Scientist: The surface our nanobody covers is a patch of strands, helices and loops on MreB, a rod shape-determining protein from Comamonadaceae.

The target sequence is: MLKLLAFVSPTFYLRLSPERLTIRNVRTGAFISEVPEIAILRGAKKPQILGVGAEASLHRATPSVEVINPFSHPRTMVGDFIAGEQVVKAFIRKLTGSGWLATTPRVVFHPLGDPAGGFTQVEIRAFREMVLGAGASDVLMWQGPELTDEQVSSNKLPATGRLLD

The starting nanobody is: EVQLLESGGGEVQPGGSLRLSCAASGFTLSNYGMSWYRQAPGKQREWVSTILVDGRILYAESVKGRFTISRDNAKNTLYLQMSSLRAEDTAVYYCATVLSSNGPVNGPPDGYWGQGTLVTVKP

The predicted pose of the binder on its target:
């Protein structure tokens, strides 16, 4: 039964930079591309998310709300793991909709950037755990040129890049 | 089918009142934080008010004291009572679900929007 569930799961292509998160369903062509910001209500109670992506900026003047970008730290892309996971989770949920057959996507994750010395093992582990925690059933991490829908869906990845894990 | 449907917009004189409704179908509205936004012609969309699942209510400074957000769980409907209306309140008003980190529910996508209802405050 587990292999049958994998046959119905969608495949998403996620491209992440500090400036933009793009999530694309490679079968349907549906996509969202927005700044990876999150609006968090602060206070005595558990923090509440008021908006993610382009919507987060609508809350810059909202009382007790902080708008942050968890991927903007100058030394590491995942600067705030918990907030970053929530951003990715929200993008996945925006794309998957409200269907009764809620399936978890397989994700090809493509962090944009080429840090000197490459991404560290800590960063690579953080990427994997963040994307899995956001609701992916499986994650394949790619560094290289932007992939086509066919390359993502078939896992026939070009030699001009590499898998990070 | 999941739907948010705004209604109650119209023309009103300055100082007048209107009550906007946002009827939810296909999901239980009380399981979500809900917001009102508005967009005036040629302007960026602007946040107006939010009611959270735990009952906390927030207002934009520009509407505080004049607008009241509420909901009726039995009718699965969100409201915005607007009073002391001004010309600058003229806009299309939208209701939307607040994104949630509290786990999956059957319902709209996070940040799901209605179609909007036009409020015109005559000069």
């Amino acid at each position: 039964m587990l292999k049958l569930l994998a046959f119905v799961s969608p495949t998403f292509y996620l491209r992440l930079s500090p400036e933009r998160l793009t999530i694309r369903n490679v079968r349907t062509g549906a996509f969202i591309s927005e700044v990876p910001e999150i609006a968090i209500l602060r206070g005595a109670k558990k923090p509440q998310i008021l908006g993610v992506g382009a919507e987060a900026s609508l809350h810059r003047a909202t009382p007790s709300v902080e708008v942050i970008n968890p991927f903007s730290h100058p030394r590491t892309m995942v600067g705030d793991f918990i907030a970053g996971e929530q951003v990715v989770k929200a993008f996945i949920r925006k794309l998957t909709g409200s269907g009764w057959l809620a399936t978890t996507p397989r994700v090809v994750f493509h962090p944009l950037g080429d840090p000197a010395g490459g991404f560290t093992q800590v960063e690579i582990r953080a990427f994997r755990e963040m994307v899995l925690g956001a609701g992916a059933s499986d994650v394949l991490m790619w560094q290289g040129p932007e992939l086509t829908d066919e390359q993502v869906s078939s896992n026939k990845l070009p030699a001009t890049g590499r898998l990070l894990d | 089918e999941v739907q948010l449907l705004e209604s109650g917009g119209g023309e009103v004189q300055p100082g007048g009142s209107l009550r906007l409704s946002c009827a939810a179908s296909g999901f239980t509205l009380s399981n979500y934080g809900m917001s009102w936004y508005r967009q005036a012609p040629g302007k960026q969309r602007e946040w107006v008010s939010t009611i959270l699942v735990d009952g906390r209510i927030l207002y934009a400074e520009s509407v505080k004291g004049r607008f009241t957000i509420s909901r009726d769980n039995a009718k699965n409907t969100l409201y915005l009572q607007m009073s002391s209306l001004r010309a600058e309140d003229t806009a299309v008003y939208y209701c939307a679900t607040v994104l949630s980190s509290n786990g999956p529910v059957n319902g709209p996508p996070d940040g799901y929007w209605g179609q909007g209802t036009l409020v015109t405050v005559k000069p």

Numbering runs sequentially along each chain, without an antibody scheme. How should I read the comparisons?

Colleague: Structures and binding effects alike are computed, not measured, and may be mistaken. Each mutant is compared with its parent, the best design so far. Residues belong to the binder unless marked as the target's.

Scientist: What happens with Leu58His in CDR2 and Leu99His in CDR3?

Colleague: The mutant ranks far lower, so the parent stays. In the parent, Leu58 rests against target Leu41, and Leu99 against target Gly51, Val52 and Lys94. Polar histidines may suit these largely nonpolar contacts poorly, but the mutant cannot be placed reliably, and neither replacement can be blamed alone.

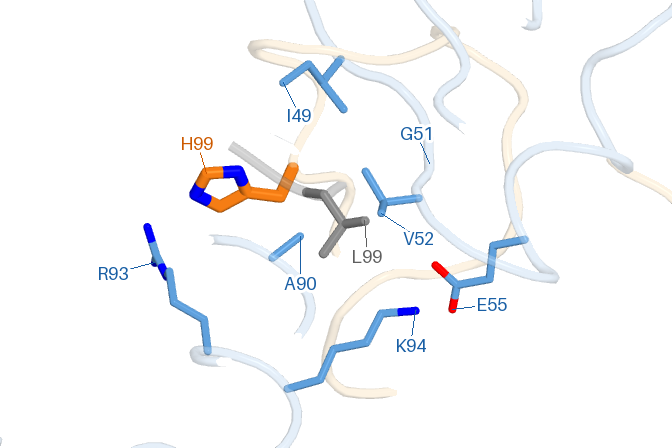
Leu99His laid onto the parent's pose near target Gly51, Val52 and Lys94, with the old side chain gray, the new one orange and target residues blue. Dashes in these pictures mark polar contacts in a single prediction; the description keeps to bonds found in a majority of the models.

Scientist: How about Val53Pro in CDR2 with Asp110Asn in CDR3?

Colleague: That ranks far lower too and is dropped. Val53 has no lasting target contact, while Asp110 forms a salt bridge with target Arg93. Asparagine removes the charge and proline restricts the backbone, but without a trustworthy pose the cause remains open.

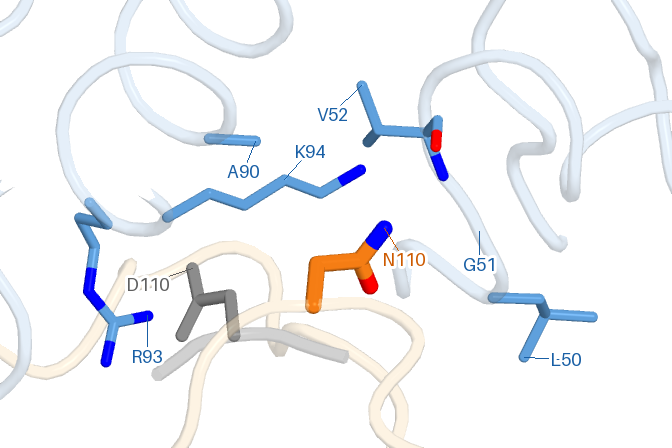
Asp110Asn near target Ala90, Arg93 and Lys94.

Scientist: And Leu99Phe with Pro104Asp, both in CDR3?

Colleague: The modelled interaction gets stronger, and this becomes the parent. Phe99 trades leucine's contacts for target Ile49, Gln86 and Ala90, and framework Arg45 gains contact with target Leu58. Position 104 only grazes target Arg93 either way. The larger ring plausibly helps by spanning strand and helix, though its effect isn't isolated.

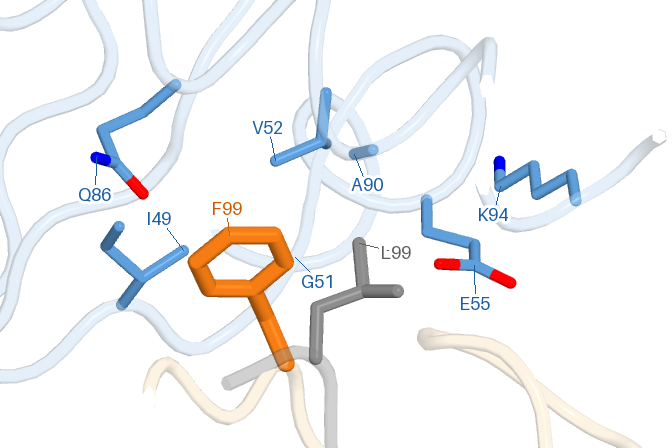
Leu99Phe among target Ile49, Gln86 and Ala90.

Scientist: What do Ser101Val and Asn102Asp do in that loop?

Colleague: They rank lower than this parent and aren't kept. Neither original residue holds a steady contact. Val101 now meets target Pro47 and Ile49, and Asp102 makes a salt bridge with target Lys46, but Phe99 loses target Gln86. The new contacts may come at the expense of the loop's existing fit.

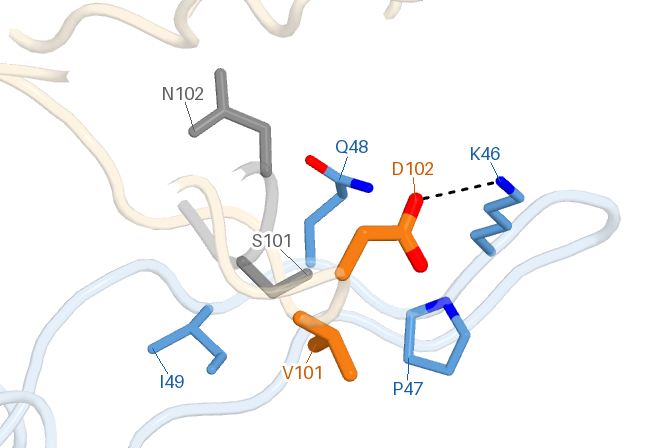
Ser101Val and Asn102Asp near target Lys46, Pro47 and Ile49, with the parent laid onto the new pose.

Scientist: What about Tyr59Phe in CDR2 and Val98Phe in CDR3?

Colleague: The modelled interaction gets much weaker, so the parent stands. Position 59 brushes target Pro63 with either ring. Phe98 keeps valine's contact with target Leu50 and adds target Ile49, yet Arg45 loses target Leu58, and binder Leu58 loses target Leu41. Extra bulk at 98 may push other parts of the binder away.

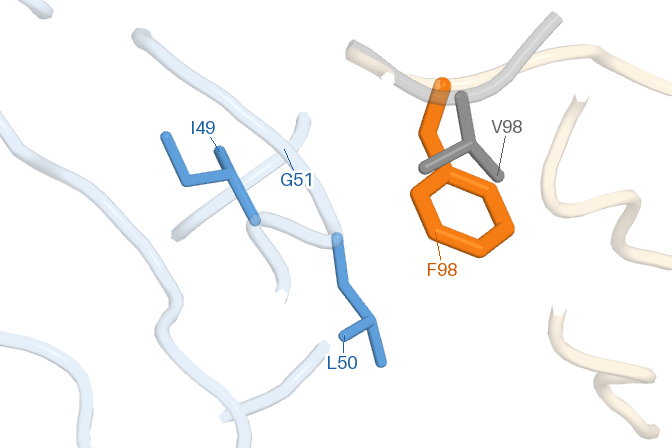
Val98Phe beside target Ile49, Leu50 and Gly51.

Scientist: Suppose we take Leu52Arg in CDR2 and Gly111Tyr in CDR3?

Colleague: The pair ranks far lower and is discarded. In the parent, Leu52 lies against target Gln48, and Gly111 just reaches target Glu55. A new charge or a bulky ring might be hard to accommodate, but there is no dependable pose to show it.

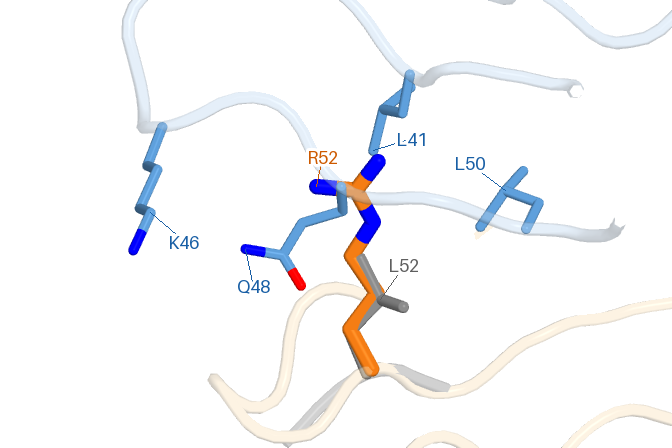
Leu52Arg laid onto the parent's pose near target Leu41, Lys46, Gln48 and Leu50.

Scientist: What comes of Asp104Glu and Pro108Ala in CDR3?

Colleague: The modelled interaction weakens, and neither is kept. Either acid at 104 scarcely reaches target Arg93. Pro108's backbone hydrogen-bonds to that arginine, whereas Ala108 merely brushes target Ser98. Proline's rigidity may hold the loop in a shape that allows the bond.

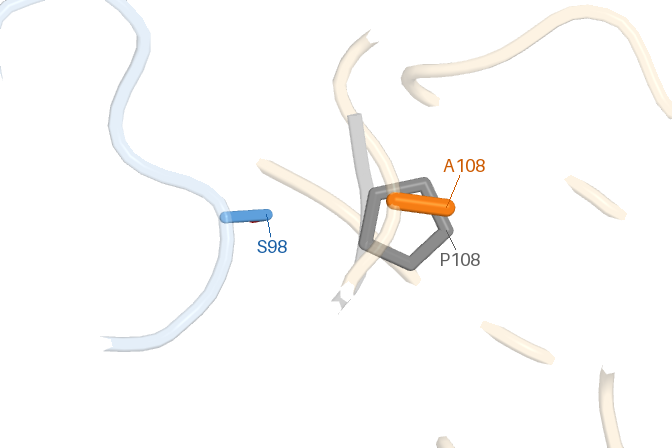
Pro108Ala beside target Ser98.

Scientist: How do Asn106His and Gly107Gln fare in CDR3?

Colleague: They rank far lower, leaving the parent unchanged. Asn106 has no persistent contact in this parent, and Gly107 only skims target Arg93. The mutant's placement is uncertain, and those sparse contacts don't explain the drop.

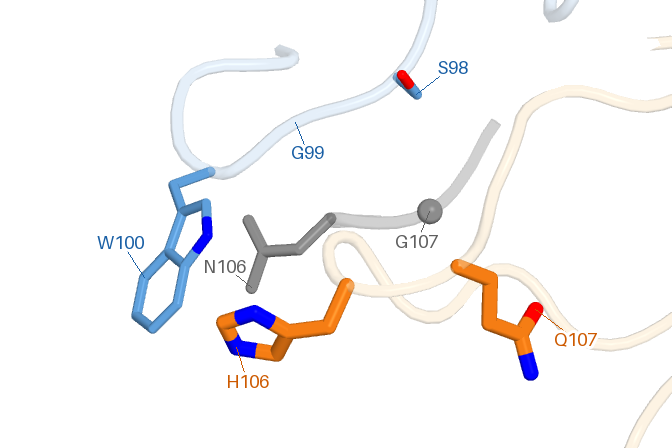
Asn106His and Gly107Gln near target Ser98, Gly99 and Trp100.

Scientist: And Val98Ala with Gly107Phe, in the same loop?

Colleague: This mutant ranks lower and is set aside. Ala98 still touches target Leu50, and Phe107 replaces glycine's faint contact with packing against target Ala90 and Lys94, but Phe99 loses target Gln86. Alanine may fill its space less well, or the loop may need glycine's backbone freedom.

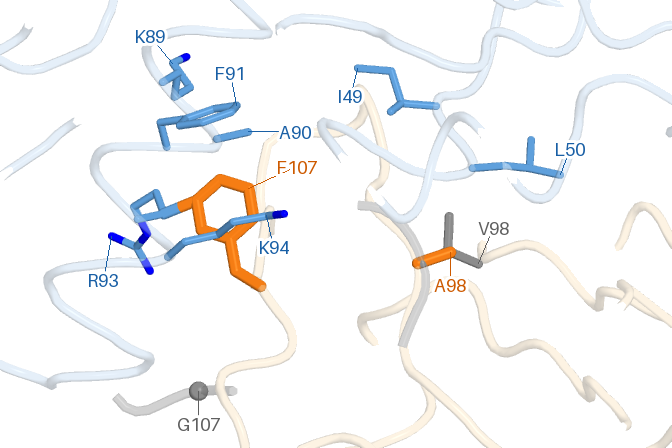
Gly107Phe and Val98Ala near target Leu50, Ala90 and Lys94, with the parent laid onto the new pose.

Scientist: Where do Val105Thr and Asp110Arg in CDR3 rank?

Colleague: Lower than the parent, which stays. Thr105 rests against target Arg93, where valine has no regular partner. Position 110 gives up its salt bridge to that arginine, instead touching target Lys94 and hydrogen-bonding to its backbone. Arg45 loses target Leu58, Phe99 loses target Gln86, and framework Trp113 loses its hydrogen bond to target Glu55. A long, positive side chain probably sits poorly beside this basic stretch of helix.

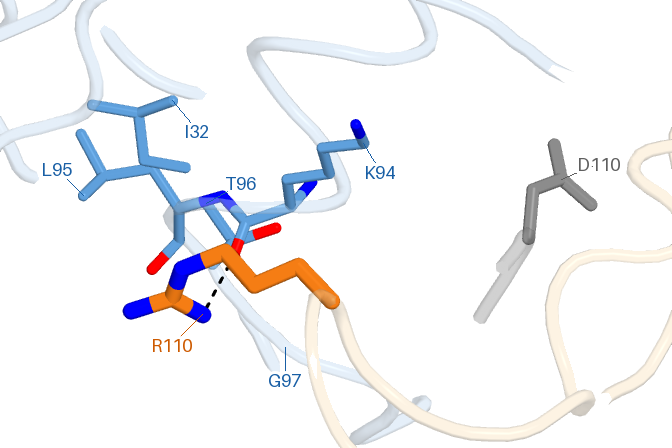
Asp110Arg near target Lys94, Leu95 and Gly97, with the parent laid onto the new pose.

Scientist: What about Val105Ser and Asp110Pro at those same positions?

Colleague: The mutant ranks higher and becomes the parent. Ser105, like valine, has no stable contact. Pro110 exchanges the salt bridge for packing against target Ala90 and Arg93, while Arg45 leaves target Leu58 and Trp113 loses both its packing and its hydrogen bond with target Glu55. Proline's compact ring may fit the helix and stiffen the loop enough to outweigh those losses, though serine could contribute.

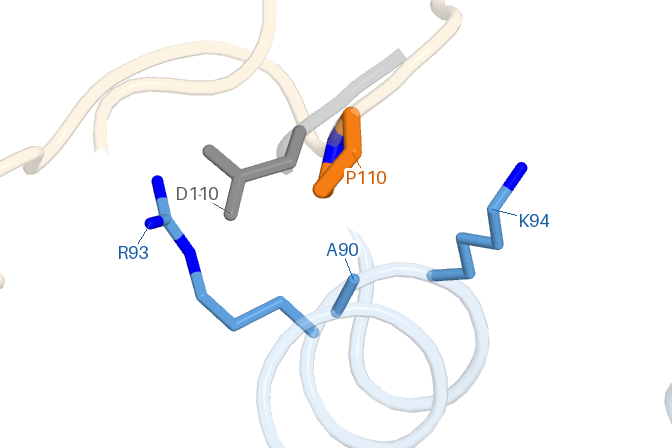
Asp110Pro beside target Ala90, Arg93 and Lys94.

Scientist: How does Leu52Trp do with Ser101Val?

Colleague: The modelled interaction gets weaker, so the parent remains. Leu52 only grazes target Leu41, Gln48 and Leu50, and tryptophan presses against all three. Val101 turns serine's light touch on target Gln86 into packing and adds target Pro47, while framework Gln44 gains target Leu58. These added contacts don't explain the decline.

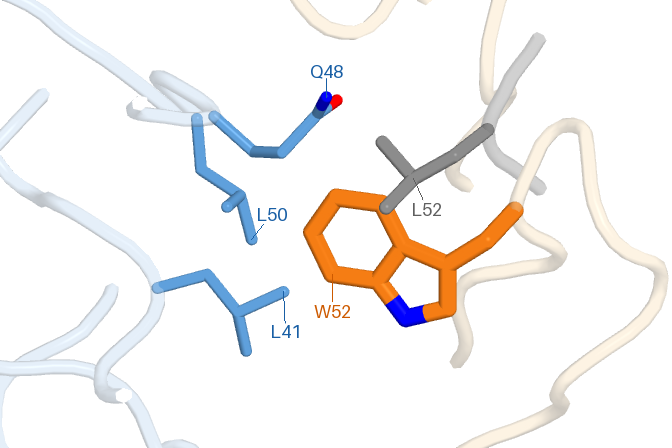
Leu52Trp among target Leu41, Gln48 and Leu50.

Scientist: And Leu58His with Ser101Val?

Colleague: That ranks far lower and is dropped. His58 keeps leucine's contact with target Leu41, and Val101 lies against target Ile49 and Gln86, where serine just skims the latter. Leu52 also gains target Leu41, and Arg56 in CDR2 gains target Ala44. The contacts show no clear cause, but both mutants carrying His58 fall sharply, hinting that a polar ring suits target Leu41 poorly.

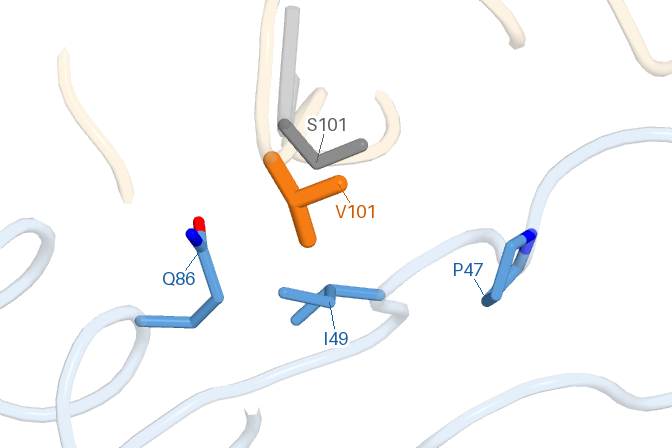
Ser101Val near target Pro47, Ile49 and Gln86.

Scientist: What follows from Arg56Glu in CDR2 and Pro109Tyr in CDR3?

Colleague: A much weaker modelled interaction, so neither is carried forward. Arg56 lightly touches target Leu41, Lys46 and Gln48, while Glu56 only brushes target Ala44. Tyr109 moves from proline's partner, target Gly97, onto target Arg93 and Lys94. Ser105 gains a backbone hydrogen bond to that arginine, but Pro110 loses its packing there. Tyrosine may displace its neighbor, though the charge reversal could also matter.

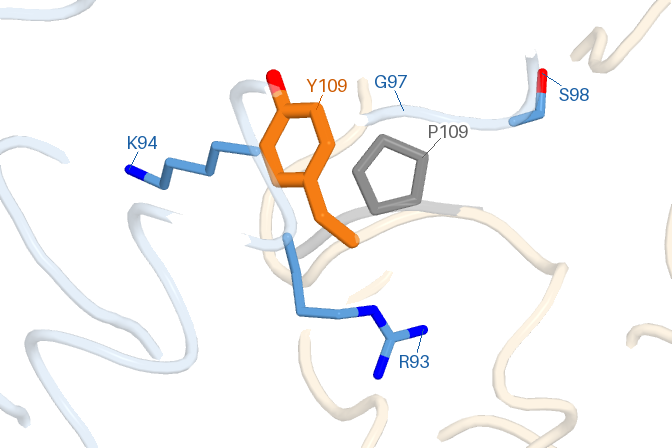
Pro109Tyr near target Arg93, Lys94 and Gly97.

Scientist: What do Ser101Val and Asn102Asp do on the current parent?

Colleague: The mutant ranks far higher and becomes the parent. The pose shifts. Where serine grazes target Gln86, Val101 nestles against target Pro47, Ile49 and Gln86, and its backbone hydrogen-bonds to that of target Pro47. Phe99 trades packing on target Ile49 and Ala90 for a backbone-to-backbone hydrogen bond with that isoleucine. Framework Tyr37 gains a hydrogen bond to the backbone of target Leu50, and Ser105's backbone gains one to target Arg93. Position 102, previously without a steady partner, now puts a negative charge near target Glu85, which looks unfavorable.

Backbone pairing along the target strand plausibly drives the gain. The same pair ranks lower before Val105Ser and Asp110Pro are present, so those replacements may let the loop adopt this arrangement.

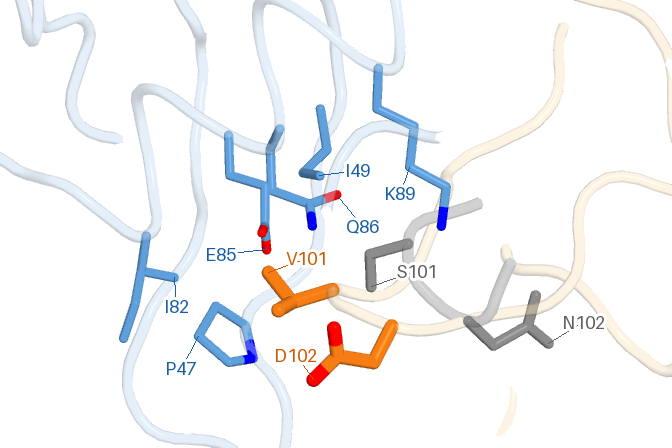
Ser101Val and Asn102Asp near target Pro47, Ile49, Glu85 and Gln86.

Scientist: How about Leu52Thr with Pro109Leu?

Colleague: The modelled interaction gets far weaker, and the parent stays. Leu52 sits against target Leu41 and Gln48, which the shorter, polar threonine hardly reaches. Pro109 covers target Arg93, Gly97 and Ser98, but leucine keeps only the arginine. Ser105 loses its packing on target Arg93, and Pro110 loses target Lys94. Arg56 gains a hydrogen bond to the backbone of target Arg42, and binder Leu58 meets target Leu41, apparently without making up for the lost fit.

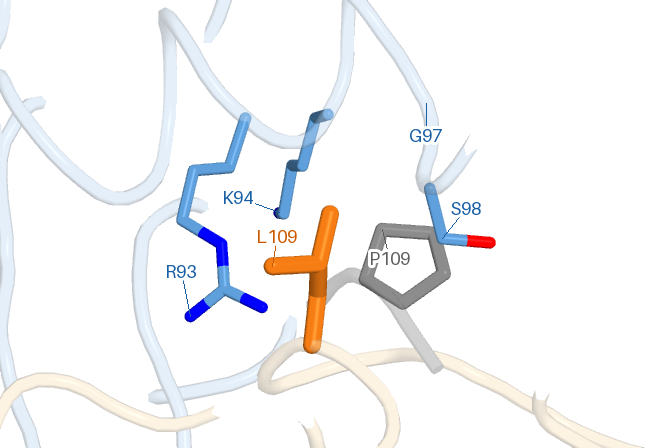
Pro109Leu near target Arg93, Gly97 and Ser98.

Scientist: Which design is best overall?

Colleague: The one carrying Leu99Phe, Ser101Val, Asn102Asp, Pro104Asp, Val105Ser and Asp110Pro. It ranks far higher than the start, with a confidently predicted interface.

Its sequence is: EVQLLESGGGEVQPGGSLRLSCAASGFTLSNYGMSWYRQAPGKQREWVSTILVDGRILYAESVKGRFTISRDNAKNTLYLQMSSLRAEDTAVYYCATVFSVDGDSNGPPPGYWGQGTLVTVKP

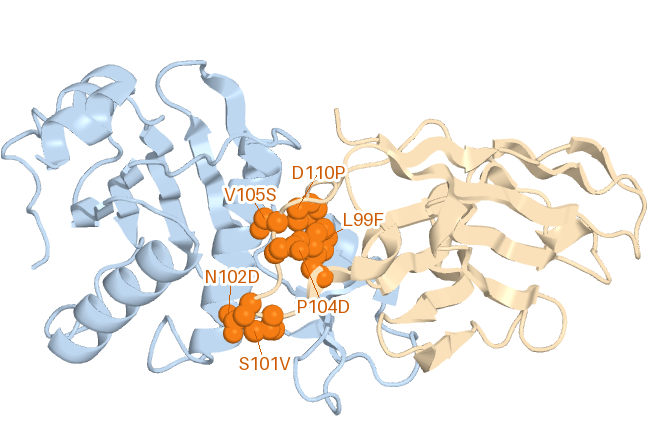
The final complex, with the target pale blue, the binder pale orange and side chains that differ from the start as orange spheres.

Scientist: So what does this target want from a binder?

Colleague: The predictions favor a CDR3 that follows target Pro47 to Leu50 with backbone hydrogen bonds and nonpolar side chains: medium-sized Val98, aromatic Phe99 and, given a suitable surrounding loop, Val101. Against target Ala90 to Ser98, they favor small Ser105 and Gly107, whose backbones bond to target Arg93, followed by prolines at 108 to 110. Leucines at 52 and 58 appear to suit the area around target Leu41. Framework aromatics complete the interface, with Tyr37 and Trp47 around target His59 and Trp113 at target Glu55.

Because replacements come in pairs, individual preferences are inferences. Still, the predictions disfavor extra bulk at 98, 107 or 109, histidine at 58, arginine at 110, and charged, polar or oversized residues at 52. They seem to reward the fit of the whole loop more than any added contact or salt bridge.